Designing a nanobody against Terminal repeat-encoded protein

The surface that this nanobody covers on Terminal repeat-encoded protein has two main parts: a helix lined with negatively charged glutamates, and a strand that offers backbone hydrogen bonds. The nanobody's CDR loops and framework meet the helix, while part of CDR3 runs along the strand.

Target sequence: MDNIKGIIVTTTCANFKEGGILIINKDLTSLPLEEALERIEIGLETNSNIKLPHKDNKGYSIILPSSIVGYDVHIEEEEL

Starting nanobody: QVQLQESGGGLVQPGGSLRLSCAASGFISEYSRDSWVRQAPGEGREWVSYISWDGDTAYYADSVKGRFTIARDNVKNTLYLLMDSLKSDDTAVYYCARFDYEKVNNILRPISAVWGQGTQVTVSS

The predicted pose of the binder on its target:
Amino acid sequence: MDNIKGIIVTTTCANFKEGGILIINKDLTSLPLEEALERIEIGLETNSNIKLPHKDNKGYSIILPSSIVGYDVHIEEEEL
Amino acid sequence: QVQLQESGGGLVQPGGSLRLSCAASGFISEYSRDSWVRQAPGEGREWVSYISWDGDTAYYADSVKGRFTIARDNVKNTLYLLMDSLKSDDTAVYYCARFDYEKVNNILRPISAVWGQGTQVTVSS
Repeated sequence: MDNIKGIIVTTTCANFKEGGILIINKDLTSLPLEEALERIEIGLETNSNIKLPHKDNKGYSIILPSSIVGYDVHIEEEEL
Repeated sequence: QVQLQESGGGLVQPGGSLRLSCAASGFISEYSRDSWVRQAPGEGREWVSYISWDGDTAYYADSVKGRFTIARDNVKNTLYLLMDSLKSDDTAVYYCARFDYEKVNNILRPISAVWGQGTQVTVSS
């Protein structure tokens, strides 16, 4: 069974400090990471903004799909 | 090559129910992600539901929680969406989508996305 630990998104919109890398994990969002990944998948395929609630549910991160170069899904699992 | 075919849409009264099916042809793996997505007239596509590969854990958009149920039958390679308590806001074309990944060590990298043709659900007031 896959267990998503994080999603590493490479973006063209470098903020001034992070070089265009966004780390999506349990510290960033209150969503189960499986749902966060689903929103990334749909947003990219449909060119729709990707909206992730913050961990405290008091705001949202919004990722423009046009800014995404690619992403990797980091898992912990039972391979071997 | 993977192909997806939705069925089960139709016209229904508010409060009614429908069951959508998505038959997949082709290989499925534990790194395949199948989901339901809908598009109402004049709007973008909205994610509806996802179920884990093994069928144990389901995820729902807030707008459908408590009313929709997703299920999968891996023997038949078929994804289902049971829609109850339908409202006019649920009127949309419903798509199933499959996102495939390749695994390299503990990293899943996306390799393809495939969509069905969609099935119309209309909830008349």

All structures and binding effects here are model predictions, and experiments might show something different. Each variant alters the baseline, meaning the best design so far. Residues belong to the nanobody unless marked as the target's.

What happens with R33S and L108I? In CDR1, R33 forms salt bridges with target E38 and E41 and also contacts target E34 and L37. In CDR3, L108 pairs its backbone with target V73 and touches target I75.

Result: Predicted binding is much weaker, and the baseline stays. No reliable pose emerges. Serine cannot replace arginine's salt bridges, a plausible cause, though L108I may contribute.

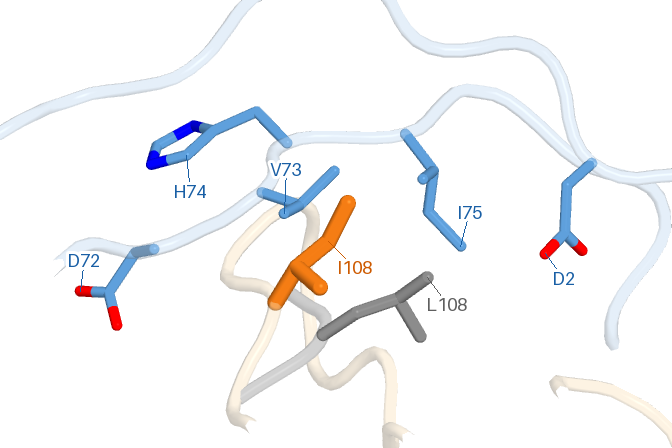
L108I overlaid on the baseline pose near target V73 and I75, with the old side chain gray, the new one orange and target residues blue. Dashes in these pictures mark polar contacts in a single prediction; the text counts only contacts that most of the models share.

How about R33Y with I107F? The same arginine becomes aromatic, as does CDR3's I107, which rests against target D72 and H74.

Result: This variant underperforms badly in silico and is dropped, with its placement uncertain. Tyrosine, like serine, lacks the charge that probably suits position 33, but the bulkier phenylalanine could also interfere.

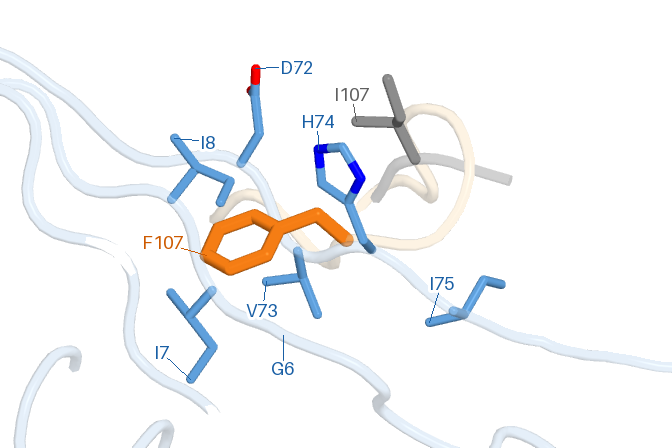
I107F overlaid on the baseline pose near target D72, V73 and H74.

What do D56P and P110L do? D56 in CDR2 has no stable target contact, while P110 in CDR3 lies against target Y71.

Result: The pair is predicted to stabilize the complex and enters the baseline. P56 makes no lasting contact, and L110 only grazes target Y71. Elsewhere, Y31 gains a hydrogen bond to target D2, R33 and Y50 gain contacts with target E34, and W47 loses some packing. Since proline restricts the backbone, the loops may settle differently, but neither substitution can be credited alone.

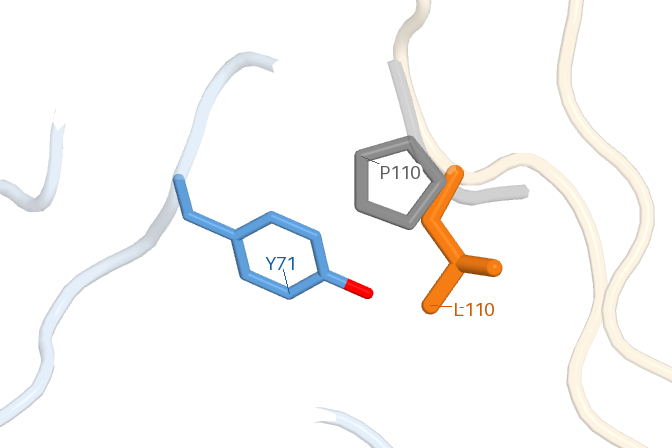
P110L beside target Y71.

What follows from F99R and K103R, both in CDR3? F99 sits against target E41, I42 and E45. K103 forms salt bridges with target D2 and E77 and touches target I75.

Result: Predicted binding is stronger, and both are carried forward. R99 forms salt bridges with target E38, E41 and E45, while R103 keeps only the contact with target I75. Arginine's broad, positive tip likely suits the glutamate cluster better than a neutral ring, although this pair does not separate the two effects.

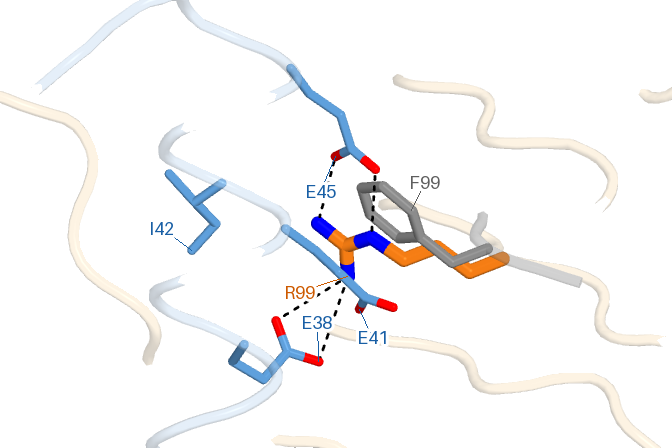
F99R among target E38, E41, I42 and E45.

Do I28T in CDR1 and G55D in CDR2 make a difference? Neither original residue consistently touches the target.

Result: The predicted effect is positive, and this becomes the baseline. D55 leans on target M1, and neighboring D54 hydrogen-bonds to that residue's backbone. T28 makes no steady contact. The new contacts might help, but they do not establish the source of the gain.

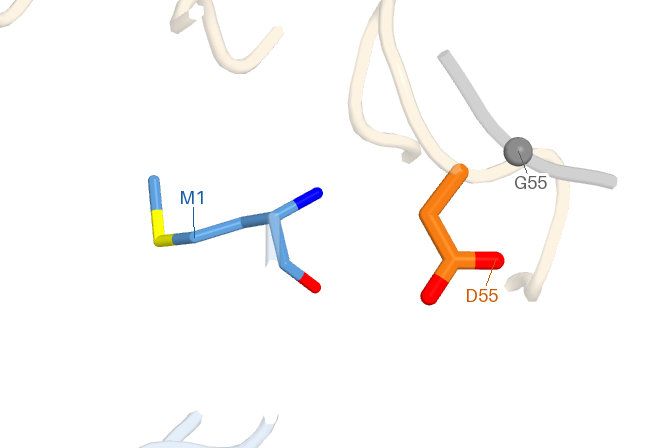
G55D beside target M1.

What if Y31V and I107V shrink two side chains? Y31 in CDR1 has no persistent contact in this baseline, and I107 touches target D72 and H74.

Result: The pair is predicted to be tolerated without a gain, so the baseline stands. V107 keeps the same partners, suggesting that a smaller branched side chain is enough there.

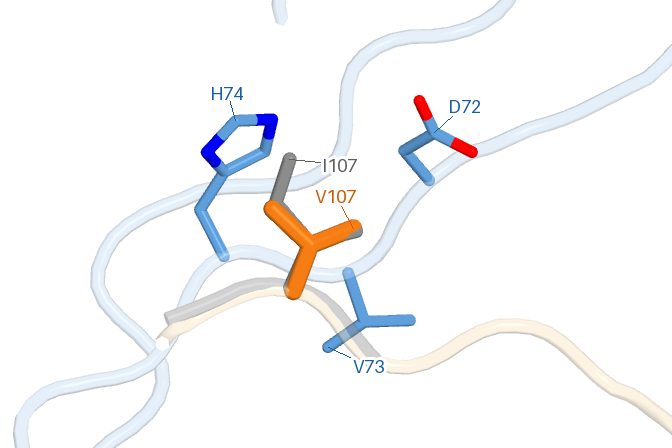
I107V against target D72, V73 and H74.

And if I107V comes with E102R? Alongside the trim next to target D72 and H74, this reverses the charge of a CDR3 residue with no regular partner.

Result: Predicted binding is about the same, and neither is kept. V107 preserves the packing, and R102 finds no steady partner. Extra positive charge apparently offers little unless it reaches the target's acidic groups.

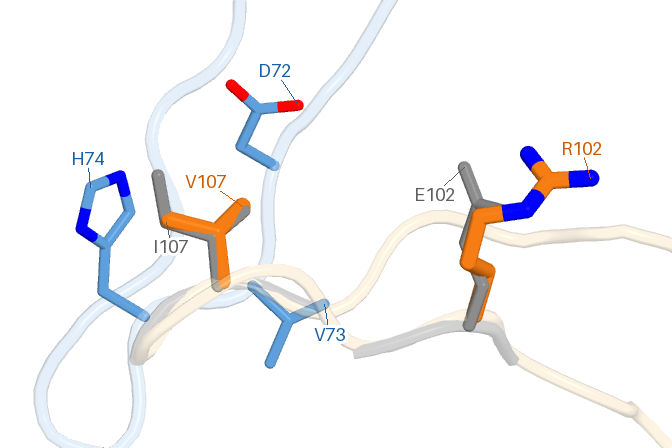
I107V and E102R, with target D72, V73 and H74.

How does S29F fare with I107V? S29 in CDR1 makes no sustained contact, whereas I107 lies on target D72 and H74.

Result: The variant matches the baseline in silico and does not replace it. Valine again covers the same residues, and F29 does not engage the target, which probably explains why its ring adds nothing.

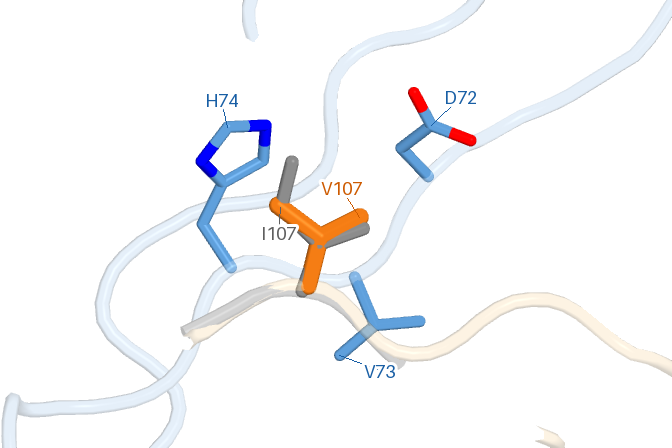
I107V alongside target D72, V73 and H74.

What comes of S35R and R109Y? S35 in CDR1 hydrogen-bonds to target E38, and R109 in CDR3 forms a salt bridge with target D72.

Result: The pair is predicted to destabilize the complex greatly and is discarded. R35 forms salt bridges with target E41 and E45, but framework V37 loses target I42, and W47 trades target E35 and E38 for target I42. Y109 touches target D72 without pairing charges. Crowding at the helix, the lost salt bridge, or both may outweigh the new attractions.

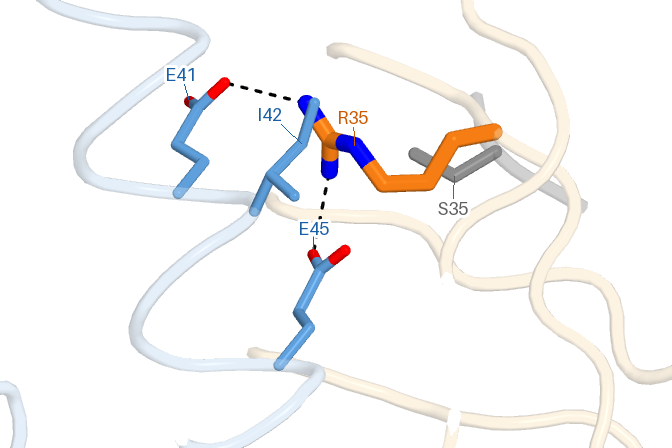
S35R near target E41, I42 and E45, with the baseline nanobody overlaid on the new pose.

What should we expect from S52F and Y101H? Both S52 in CDR2 and Y101 in CDR3 touch target M1, and Y101 hydrogen-bonds to target E41.

Result: Predicted binding is far weaker, so the baseline holds. Without a dependable pose, the cause is uncertain. Phenylalanine may be too large beside target M1, and histidine may be too short to reach target E41.

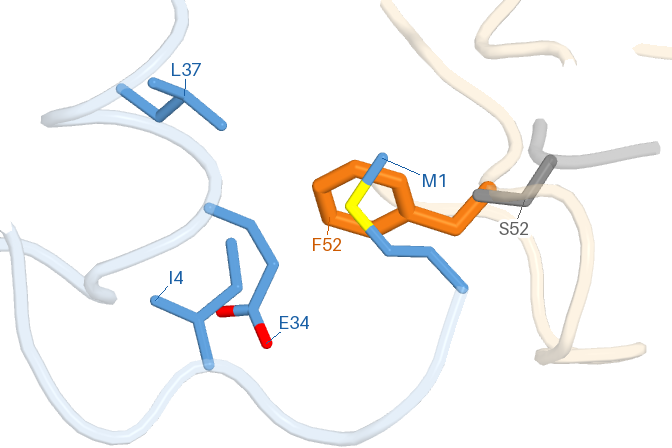
S52F overlaid on the baseline pose near target M1, I4, E34 and L37.

Where do D34N and A113G lead? D34 in CDR1 has no stable target partner, and A113 in CDR3 rests on target E45.

Result: The predicted effect is negative, and the pair is set aside. G113 hardly reaches target E45, and D54 loses its hydrogen bond to target M1. Removing alanine's methyl group may cost packing and loosen the loop, though D34N could act indirectly.

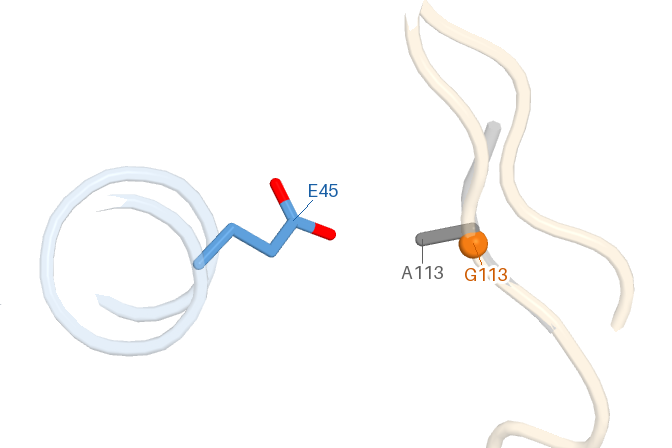
A113G beside target E45.

What happens when S29F accompanies D55G? S29 has no steady contact, while D55, which returns to glycine, touches target M1.

Result: Predicted binding is essentially unchanged, and the baseline remains. Neither new residue engages the target, and D54's hydrogen bond to target M1 disappears. These contacts of D54 and D55 therefore seem dispensable.

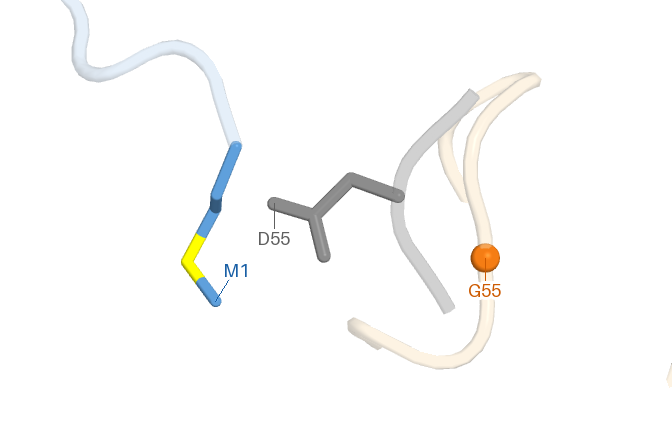
D55G beside target M1.

What if D55G is paired with R99F instead? D55 contacts target M1, and R99 pairs with target E38, E41 and E45.

Result: This combination is predicted to be highly damaging and is not adopted. F99 touches target E41 but cannot form salt bridges, and G55 loses target M1. Because D55G appears tolerated in the preceding variant, losing R99 is the likelier cause.

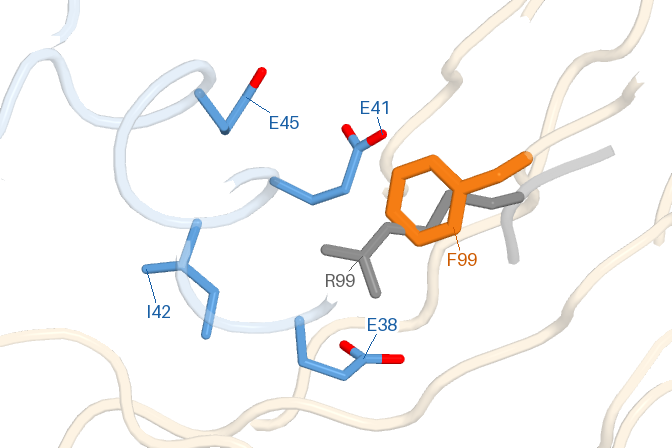
R99F among target E38, E41, I42 and E45.

How do R99F and R103K behave together? R99 bridges the helix glutamates, and in this baseline R103 pairs with target D2 and touches target I75.

Result: The variant underperforms by a wide margin in silico, so both arginines stay. F99 lies against target E41, I42 and E45, while K103 keeps target I75 and pairs with target E77. Lysine preserves the charge at 103, which again points to the charge lost at 99.

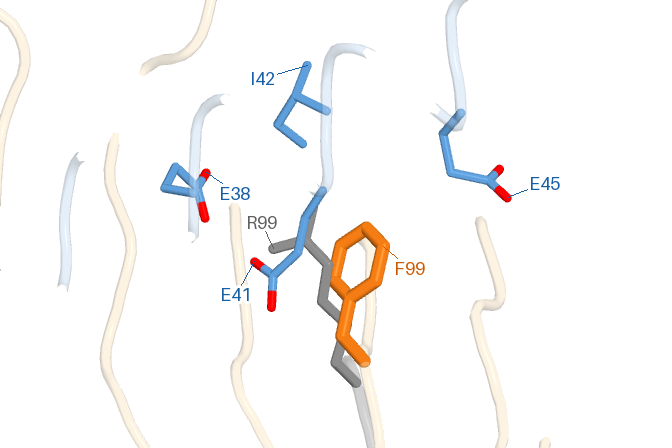
R99F with target E38, E41, I42 and E45.

What about R33E with Y50R? R33 touches target L37 and forms salt bridges with target E38 and E41. Y50 in CDR2 lies across target E34 and E38.

Result: The predicted effect is strongly negative, and the baseline is retained. No trustworthy pose is found. E33 probably faces repulsion from the helix, in keeping with the other replacements of R33, though losing the Y50 ring may also matter.

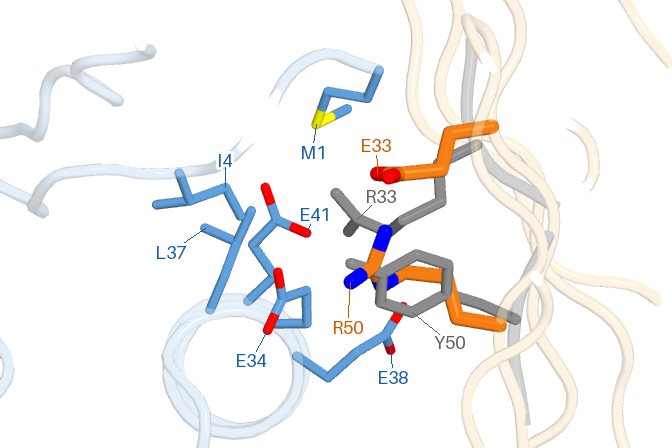
Y50R and R33E overlaid on the baseline pose near target E34, L37, E38 and E41.

What do Y59N and R99L bring? Y59 in CDR2 rests on target E34, and R99 engages target E38, E41 and E45.

Result: Predicted binding is much weaker, and neither is carried forward. N59 loses its contact, L99 merely touches target E41, and both R33 and Y101 lose their polar links to that glutamate. Leucine seems no more able than phenylalanine to replace arginine, although Y59N may share the blame.

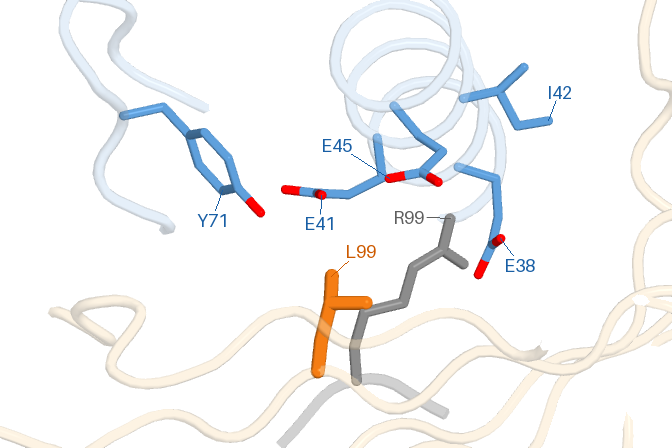
R99L near target E38, E41, E45 and Y71.

How does R103K fare with N106T? R103 pairs with target D2, both residues touch target I75, and N106 in CDR3 also bonds to it backbone to backbone.

Result: The pair is predicted to be tolerated, with no advantage to displace the baseline. K103 keeps the same partners, and T106 retains the backbone bond while also touching target E77. Lysine seems adequate at 103, strengthening the case that R99 is the more important arginine.

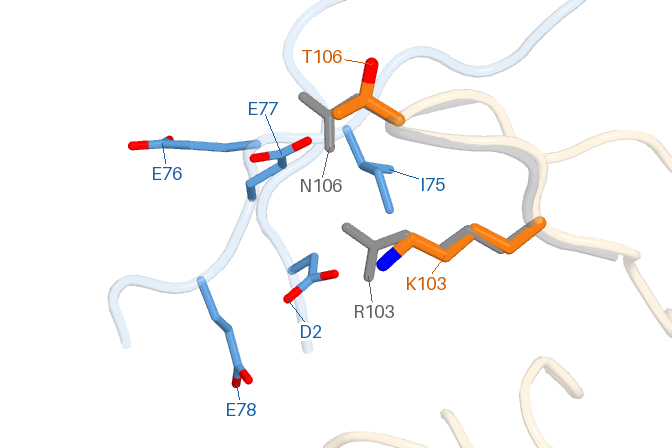
N106T and R103K near target D2, I75 and E77.

The best design overall carries D56P, P110L, F99R, K103R, I28T and G55D, and its predicted binding is much stronger than that of the starting nanobody.

Final sequence: QVQLQESGGGLVQPGGSLRLSCAASGFTSEYSRDSWVRQAPGEGREWVSYISWDDPTAYYADSVKGRFTIARDNVKNTLYLLMDSLKSDDTAVYYCARRDYERVNNILRLISAVWGQGTQVTVSS

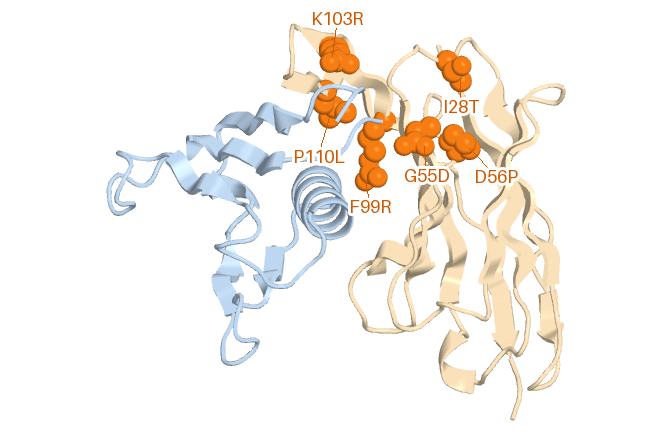
The whole final complex, with the target pale blue, the nanobody pale orange and side chains that differ from the start as orange spheres.

What, then, does this target want? The predictions favor arginines at nanobody positions 33 and 99, together facing target E38, E41 and E45. Around them, the favored design keeps aromatic W47, Y50, Y59, Y101 and W115 against the helix, with small side chains at 35, 52 and 113. Along the strand, positions 106 and 108 supply backbone hydrogen bonds, 107 accepts isoleucine or valine, 103 accepts arginine or lysine, and R109 pairs with target D72.

Above all, the predictions argue against neutral or acidic residues at 33 and hydrophobic ones at 99. More tentatively, since these changes appear only in single pairings, they disfavor bulk at 35 or 52, glycine at 113 and loss of charge at 109. Positive charge is favored where it has room to reach the glutamates without disturbing the surrounding packing.